# Reading an antibody interface with ribosome-associated protein Y

A lysine near the N terminus of ribosome-associated protein Y (PSrp-1), from Bacteroidota, lies against two aromatic rings and an aspartate of the antibody Fv examined here. The wider site spans strands, loops and a helix rich in charged residues. All structures and binding effects described here are computed, not measured.

Target sequence: MKITVQAMGLTPHQPLEEYLDKKLNKLDTFYDKILECQVFLKVENTSEKENKTTEIILAVPGDDIVVKKTCATFEEAIDKCYDIAKKLLIKKKEKN

Starting Fv: VH: QVQLVQSGAEVKKPGASVKVSCKGSGYSLTAYRIHWVRQAPGQRLEWIGEIIPYSGETKYNQKFKGRVTLTVDISASTAYMELSSLRSEDTAVYYCARPLGFSVSGLGIWGQGTLVTVSS VL: DVVMTQSPLSLPVTPGEPASISCRSSQSVLSRLGTNFFNWYLQKPGQSPQLLIYGASNRLSGVPDRFSGSGSGTDFTLKISRVEAEDVGVYYCMQDLQSPYTFGQGTKVEIK

Structure prediction before any mutation:
Amino acid sequence: MKITVQAMGLTPHQPLEEYLDKKLNKLDTFYDKILECQVFLKVENTSEKENKTTEIILAVPGDDIVVKKTCATFEEAIDKCYDIAKKLLIKKKEKN
Amino acid sequence: QVQLVQSGAEVKKPGASVKVSCKGSGYSLTAYRIHWVRQAPGQRLEWIGEIIPYSGETKYNQKFKGRVTLTVDISASTAYMELSSLRSEDTAVYYCARPLGFSVSGLGIWGQGTLVTVSS
Amino acid sequence: DVVMTQSPLSLPVTPGEPASISCRSSQSVLSRLGTNFFNWYLQKPGQSPQLLIYGASNRLSGVPDRFSGSGSGTDFTLKISRVEAEDVGVYYCMQDLQSPYTFGQGTKVEIK
């Protein structure tokens, strides 16, 4: 699976990069037909504490999987996106 | 500093096997895929395969299917490439490489290369 | 396999002059999501390859701004606006969209 990441409003540090790559590479274990993964990391321009947005787009046969979460940290947003993406990939594998 | 340091040069006879090591330092080995690439004298770079260190999952260039095995020892922070049934055409410099970071695609960090010479 | 074809294969240059290298892929390397999985590498004499350009046009941090990449799909170009002595070596294009990932033949840039 090819992973591309775009960060807007931040300079990602190495531990965040490692966390993200580790989580996303696990998704291949649930569905073997993921063609590409695009990740968008954004700090929202808002006064709210929960302003770290992660969006994950998985290119798969049929309709792509898109998951977006905004949390207080990117790690939390990544975890929530991962959990949803995992469930959707398992469901997609079972229906085919 | 992030580094990939490979094992030293090897001389092998046809039919033998070789196992090249690639030790990662300055980062967590589990965070990034490790790719293997070779370059025969005067030839272009040739992709051999990749391994996800976290899961051990591999993808191989079908040209090498059945002869190449990629593995990882996480506790030693070391990736390995084993190539069996060596032929003279396998004489090349073998590199390990990884992406520089998730905001930078492509292979940004390369080992120093390991010369493998196959001769009778 | 996706065949990557570079032109020219040999490029003697005068220092301070521009240089241009073309790479064509036998299949598009533009993904469904609009990413060009296309990279440029320089291999200086006696060294490992080094990444210059990723995603067709993104210059790696620390690479001088005289290097620029352009193109999409099947046709790509690397330009050096003013060649310097340290730019000599073999330049490779690479696609990493479709397994097996493949490199061009290389373009040897040397001072004449």

Numbering runs sequentially along each chain. Each variant is built on and compared with the template, the best design so far.

## CDR-H3, CDR-H1 and the light chain

What does heavy-chain F102K with light-chain F37L do, when the first ring rests against target V5, P12, E17, L20 and L41, and the second against target K2, T4 and E36? Predicted affinity decreases sharply, and no reliable pose emerges. Placing a charge in a largely hydrophobic pocket is a plausible cost, though the lost light-chain ring may also matter.

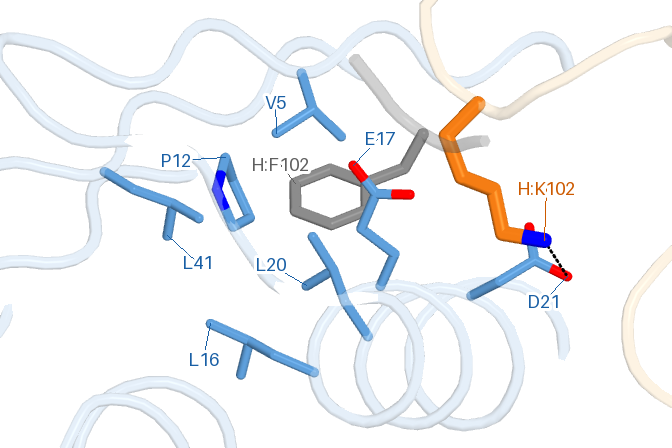
Heavy-chain F102K is shown near target V5, L20 and L41, with the old side chain gray, the new one orange and target residues blue. Here and below, any dashes link polar atoms that lie close in one sampled model; the description keeps to bonds found in a majority of the models.

How about heavy-chain F102Y in that pocket, with light-chain S31N/D96Q, replacing a hydrogen-bond partner of target E36 and a salt-bridge partner of target K2? The decrease in predicted affinity is again large. The pose is uncertain, but glutamine cannot keep the salt bridge, and a buried tyrosine hydroxyl would need a partner.

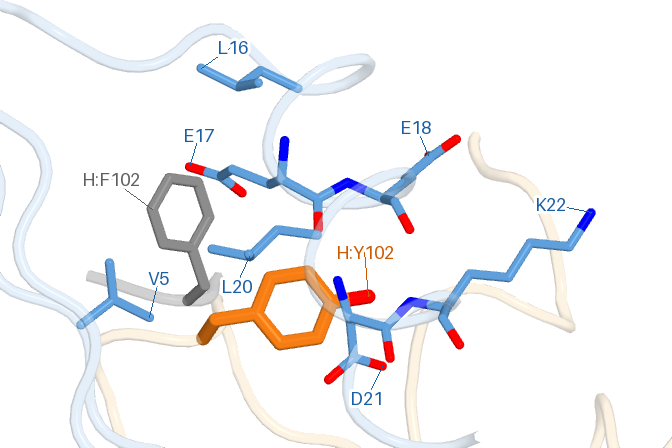
Heavy-chain F102Y is overlaid on the template's pose near target V5, E17 and L20.

Heavy-chain A31 touches target E18, while light-chain L33 lies across target E36, Q38, I57 and A59. What follows from heavy-chain A31Y with light-chain L33Q? Predicted affinity decreases greatly. Without a dependable model, crowding by tyrosine and loss of leucine's hydrophobic cover remain possibilities only.

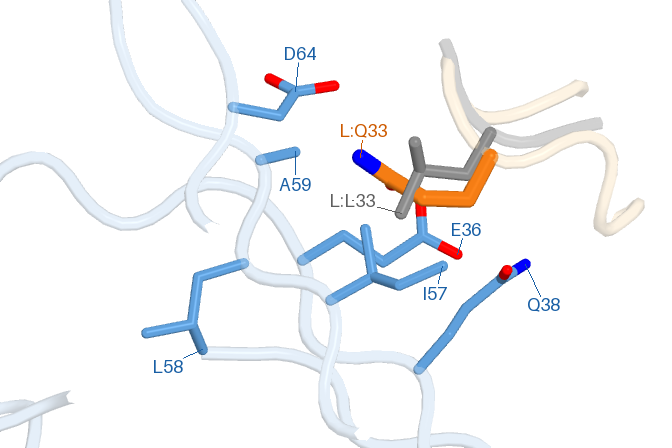
Light-chain L33Q is overlaid on the template's pose beside target Q38, I57 and A59.

## CDR-H2 on the helix, CDR-L1 on the strands

Heavy-chain Y54 leans on target K22 and K26, heavy-chain S103 grazes target V5, and light-chain S31 bonds to target E36. How does heavy-chain Y54T/S103T with light-chain S31D fare? Its predicted affinity decreases steeply, and its placement is unclear. Threonine probably covers the lysines poorly, and aspartate may repel target E36.

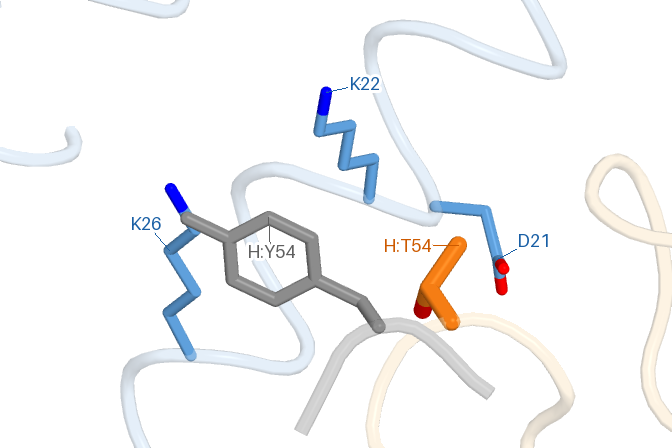
Heavy-chain Y54T appears with target D21, K22 and K26.

What if heavy-chain I52L/Y54L and light-chain S31Y alter the isoleucine against target N25, along with that same ring and serine? A large decrease in predicted affinity follows, with no trustworthy pose. Tyrosine may be too bulky for the serine's place, but the three effects cannot be separated.

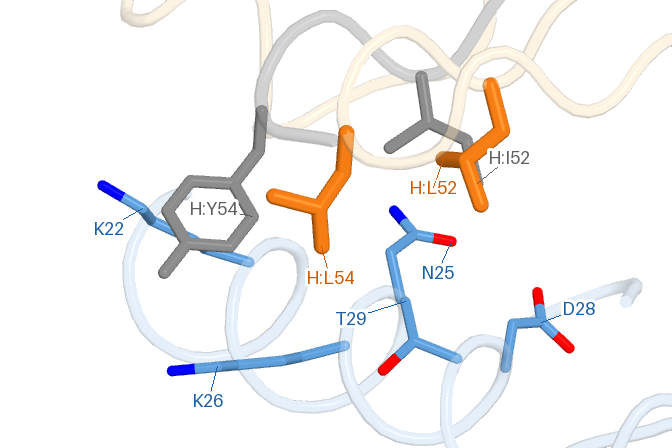
Heavy-chain I52L/Y54L appears with target K22, N25 and K26.

Light-chain Y101 rests on target K2. Where does light-chain S31D/Y101S lead, combined with heavy-chain Y54D beside the helix lysines? Predicted affinity decreases markedly, and the complex cannot be modelled confidently. Any attraction to the lysines is perhaps outweighed by losing two rings and putting an acid near target E36.

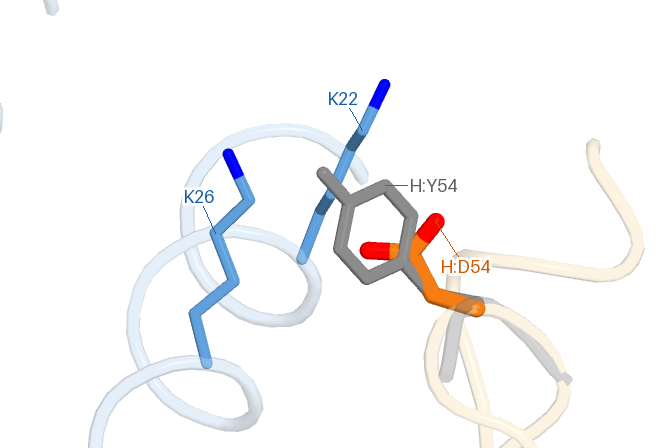
Heavy-chain Y54D is overlaid on the template's pose beside target K22 and K26.

Light-chain R32 bonds to the target V60 backbone and pairs with target D64, while heavy-chain K59 brushes target M1. What does light-chain R32L do with heavy-chain Y54K/K59M? It decreases predicted affinity substantially, leaving the pose unresolved. Leucine cannot make arginine's polar bonds, and the new lysine may repel those the ring covers in the template.

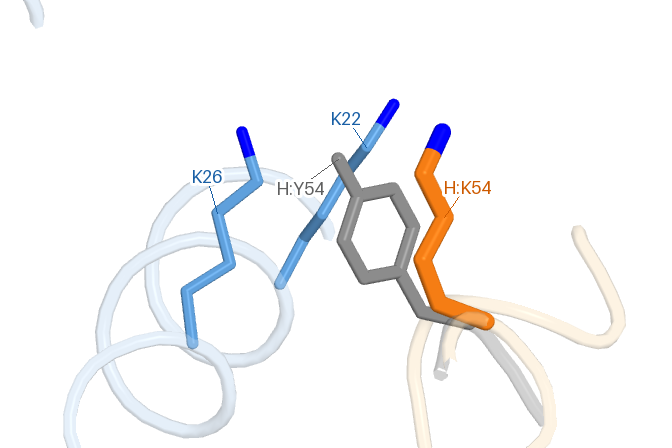
Heavy-chain Y54K is overlaid on the template's pose beside target K22 and K26.

And light-chain R32H/L33Y, replacing the partners of target D64 and the I57 patch, with heavy-chain A31H beside target E18? Here too predicted affinity decreases sharply. No firm pose shows why, though histidine may lack the reach and charge for the salt bridge.

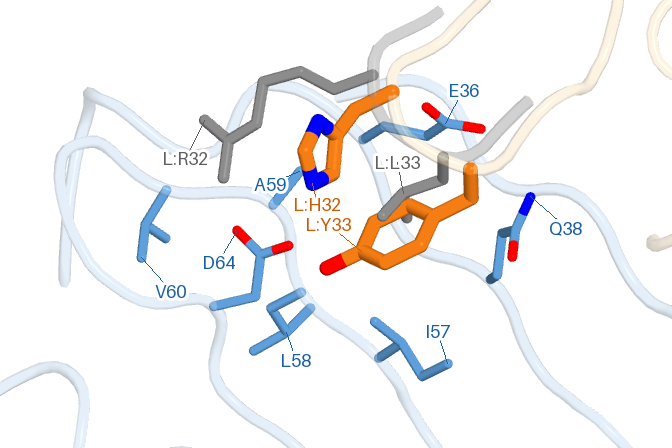
Light-chain R32H/L33Y is overlaid on the template's pose near target I57, V60 and D64.

## The heavy-chain loops along the helix

What comes of heavy-chain I52L/S103G, at the isoleucine touching target N25 and the serine grazing target V5? Predicted affinity increases greatly, and this variant becomes the template. Leucine keeps the N25 contact, and glycine lies lightly against target I3, T4, V5 and D21. Hydrogen bonds rearrange: the backbones of heavy-chain A31 and F102 gain bonds to target N25 and D21, respectively, while heavy-chain R33 loses those to target M1 and N25. The loops seem to settle differently, through either change or both.

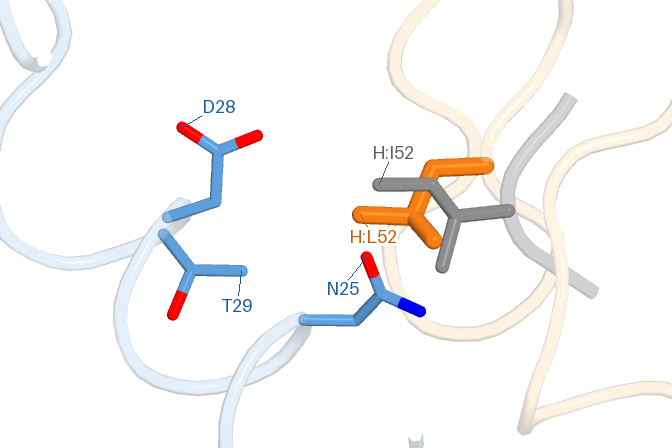
Heavy-chain I52L appears with target N25, D28 and T29.

Now heavy-chain A31 bonds to target N25, heavy-chain Y32 touches target E18 and bonds to D21, and heavy-chain S55 skims target T29. What does heavy-chain A31N/Y32F/S55N bring? An increase in predicted affinity, so all three changes carry forward. Heavy-chain N31 keeps the backbone bond and adds packing against target K22, while heavy-chain F32 and N55 rest on target D21 and T29, respectively. The added packing may outweigh the hydrogen bonds lost.

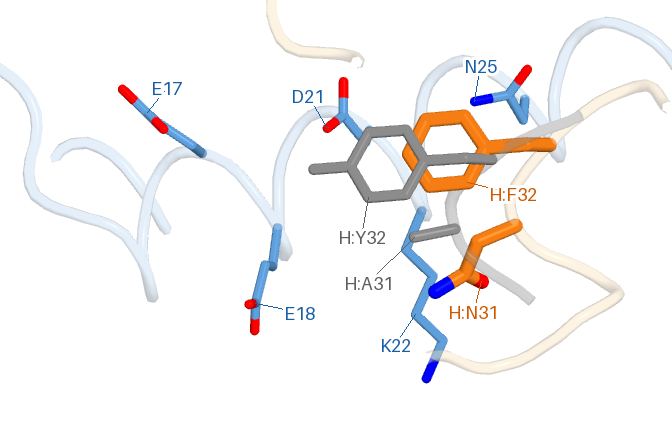
Heavy-chain A31N/Y32F appears with target D21, K22 and N25.

How does the helix take heavy-chain N31D/Y54H/K59P, where the asparagine meets target K22, the tyrosine covers target K26 and T29, and the lysine just reaches target D32? Predicted affinity decreases. Aspartate preserves the asparagine's contacts, but histidine loses target K26 and proline makes no steady contact. Reduced packing or backbone strain from proline could be responsible.

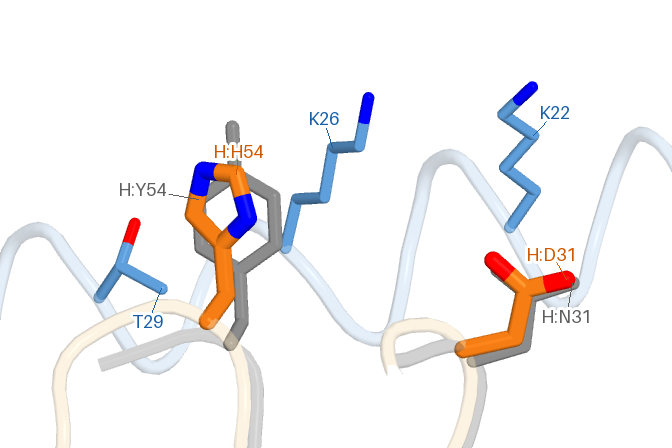
Heavy-chain N31D/Y54H appears with target K22, K26 and T29.

What of heavy-chain N31E/L52K/Y54S, which replaces the same asparagine and tyrosine plus the leucine now against target D28 and T29? This also decreases predicted affinity. Lysine forms a salt bridge with target D28, but packing on target K22 and K26 disappears from the other two positions. A new charge pair apparently does not repay those losses.

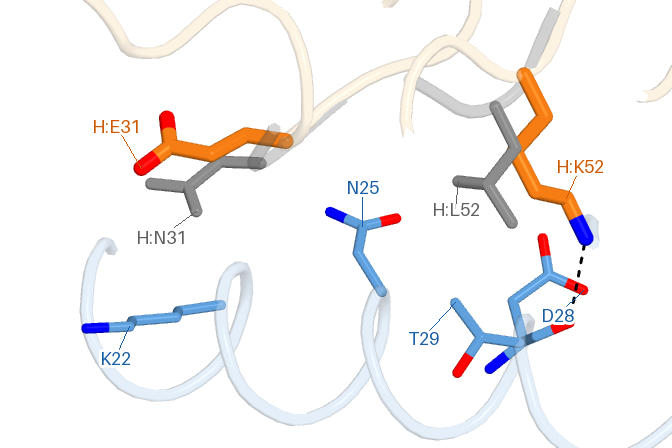
Heavy-chain N31E/L52K appears with target K22, N25 and D28.

## The CDR-H3 pocket and its surroundings

Heavy-chain G101 grazes target D21, and heavy-chain F102 occupies the pocket lined by target V5, P12, L20 and L41. What happens with heavy-chain G101S/F102L? Predicted affinity decreases. The pose shifts, and leucine meets target I3, V5, L20 and D21 but misses P12 and L41. Heavy-chain N31 and F32 also lose helix contacts, which may add to the cost.

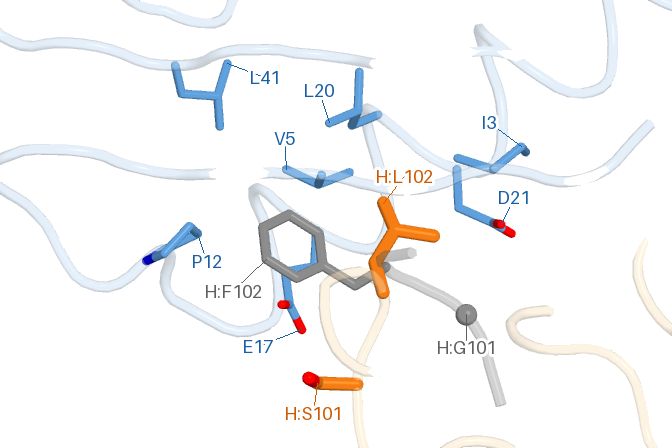
Heavy-chain G101S/F102L appears with target I3, V5, L20 and D21.

What if the ring stays and heavy-chain G101S/G103S replaces its flanking glycines, which lightly touch target D21 and the I3 to V5 stretch? Predicted affinity decreases steeply. Neither serine makes more than a glancing contact, and the same helix contacts are lost. With phenylalanine present, the loop may need glycine's small size or flexibility.

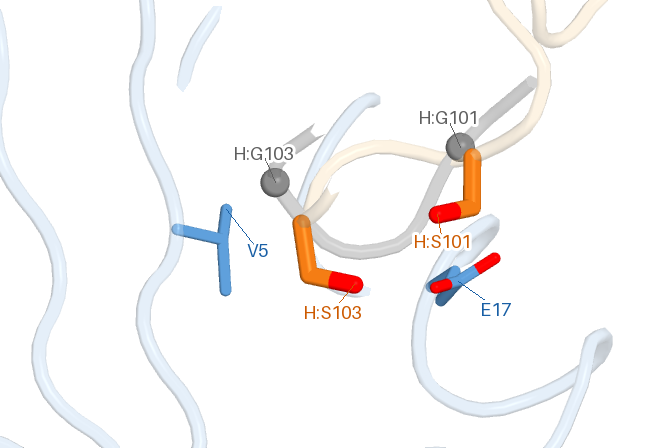
Heavy-chain G101S/G103S appears near target V5 and E17, with the template overlaid on the new pose.

Outside the pocket, heavy-chain N31 and N55 touch target K22 and T29, and light-chain T35 bonds to target E36 and Q38. How does heavy-chain N31A/N55D with light-chain T35I compare? It shows a large decrease in predicted affinity. Alanine gives up target K22, aspartate still meets target T29, and isoleucine exchanges the hydrogen bonds for packing on target T4. Losing the threonine hydroxyl plausibly contributes.

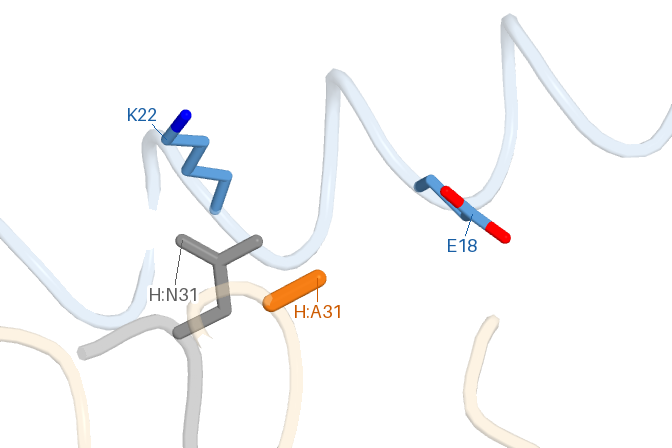
Heavy-chain N31A appears with target E18 and K22.

What does heavy-chain G101S/F102L/G103S do, replacing the pocket ring and both lightly touching glycines at once? Predicted affinity increases, making this the template. Heavy-chain L102 nestles against target I3, V5, E17, L20 and D21. Both its backbone and heavy-chain S103 hydrogen-bond to target E17 and the V5 backbone.

The variants lacking either the leucine or this serine fall below the previous template, so the two appear to cooperate, perhaps because a smaller side chain lets the loop approach the strand. Heavy-chain S101 only brushes target E17, and its own contribution is unknown.

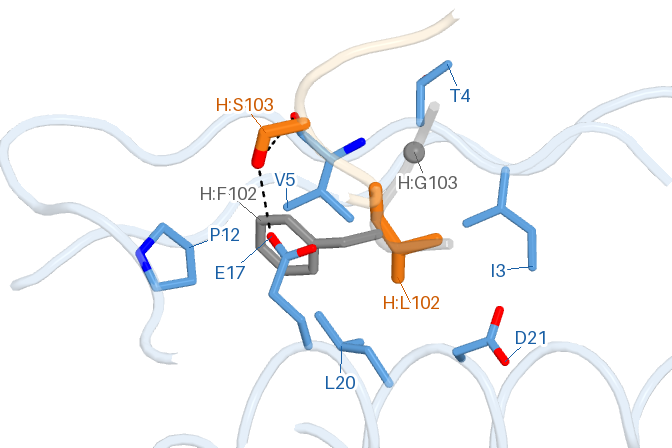
Heavy-chain F102L/G103S appears with target I3, V5, E17 and L20.

## Around the target's strands

Light-chain L33 covers target I57 and A59, and light-chain D96 pairs with target K2. What is the effect of light-chain L33R/D96Y? Predicted affinity decreases. Arginine keeps the packing and adds a salt bridge to target D64, but tyrosine retains only a backbone hydrogen bond to target K2. The lost lysine pairing may dominate, though heavy-chain L102 also loses its bond to target V5.

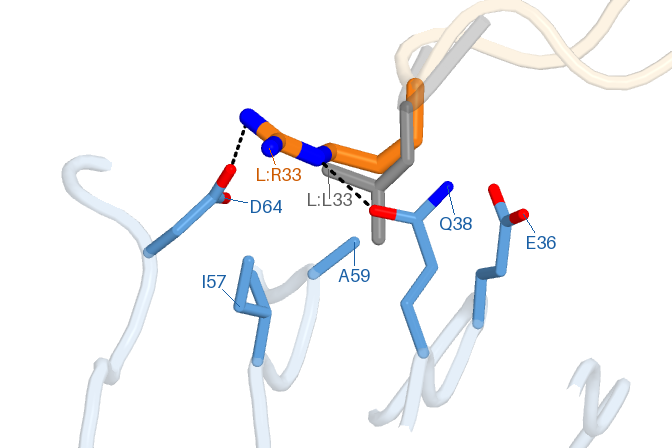
Light-chain L33R appears with target Q38, I57, A59 and D64.

How about heavy-chain S103H with light-chain Y101R, where the serine bonds to target V5 and E17 and the tyrosine now scarcely reaches target K2? The result is a decrease in predicted affinity. Histidine touches target V5 and P12 and keeps the E17 bond, but drops the bond to the V5 backbone. Arginine brings positive charge near target K2. Either could explain the result.

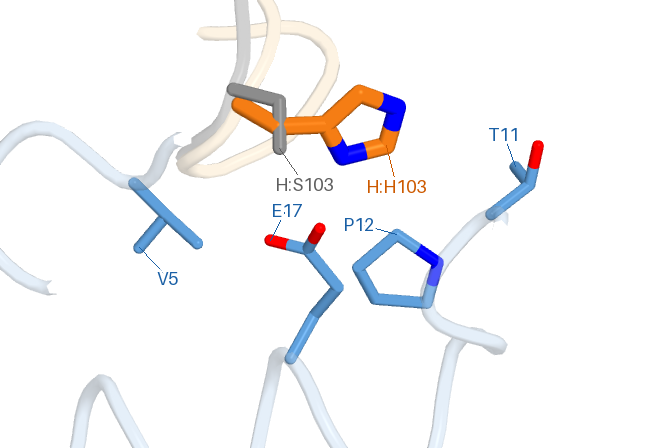
Heavy-chain S103H appears with target V5, P12 and E17.

## The whole interface

The best design overall carries heavy-chain A31N/Y32F/I52L/S55N/G101S/F102L, with serine restored at heavy-chain position 103 and the light chain unchanged. Its predicted affinity is far above that of the start, and its interface is modelled with confidence.

Final Fv: VH: QVQLVQSGAEVKKPGASVKVSCKGSGYSLTNFRIHWVRQAPGQRLEWIGEILPYNGETKYNQKFKGRVTLTVDISASTAYMELSSLRSEDTAVYYCARPLSLSVSGLGIWGQGTLVTVSS VL: DVVMTQSPLSLPVTPGEPASISCRSSQSVLSRLGTNFFNWYLQKPGQSPQLLIYGASNRLSGVPDRFSGSGSGTDFTLKISRVEAEDVGVYYCMQDLQSPYTFGQGTKVEIK

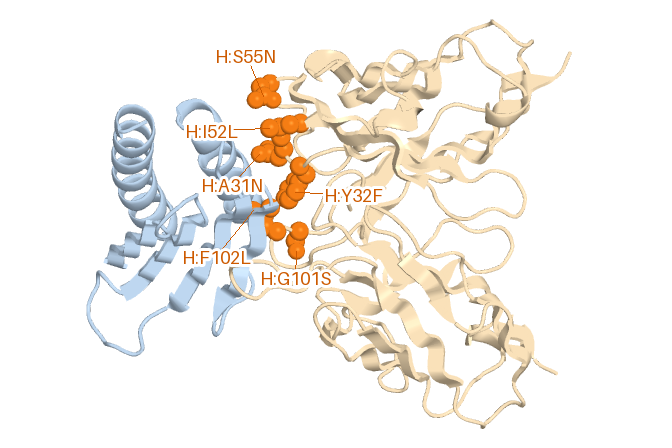
The final complex shows the target in pale blue, the binder in pale orange and side chains that differ from the start as orange spheres.

The predictions favor a hydrophobic side chain at heavy-chain position 102, against target V5 and L20, chosen together with its neighbors. Phenylalanine suits flanking glycines, while leucine between serines does better still and bonds to the strand edge. Along the helix, the preferred set is heavy-chain N31, F32, L52 and N55, with tyrosine at heavy-chain position 54 covering target K26.

On the light chain, they favor small hydroxyl side chains at positions 31 and 35 for target E36, arginine at 32 for target D64, leucine at 33 over target I57 and A59, and phenylalanine at 37 with aspartate at 96 for target K2. Because the changes come in groups, these preferences are inferences. They argue against putting charge in the hydrophobic pocket, placing like charges beside target E36 or K2, and giving up established packing or hydrogen bonds for a single new contact.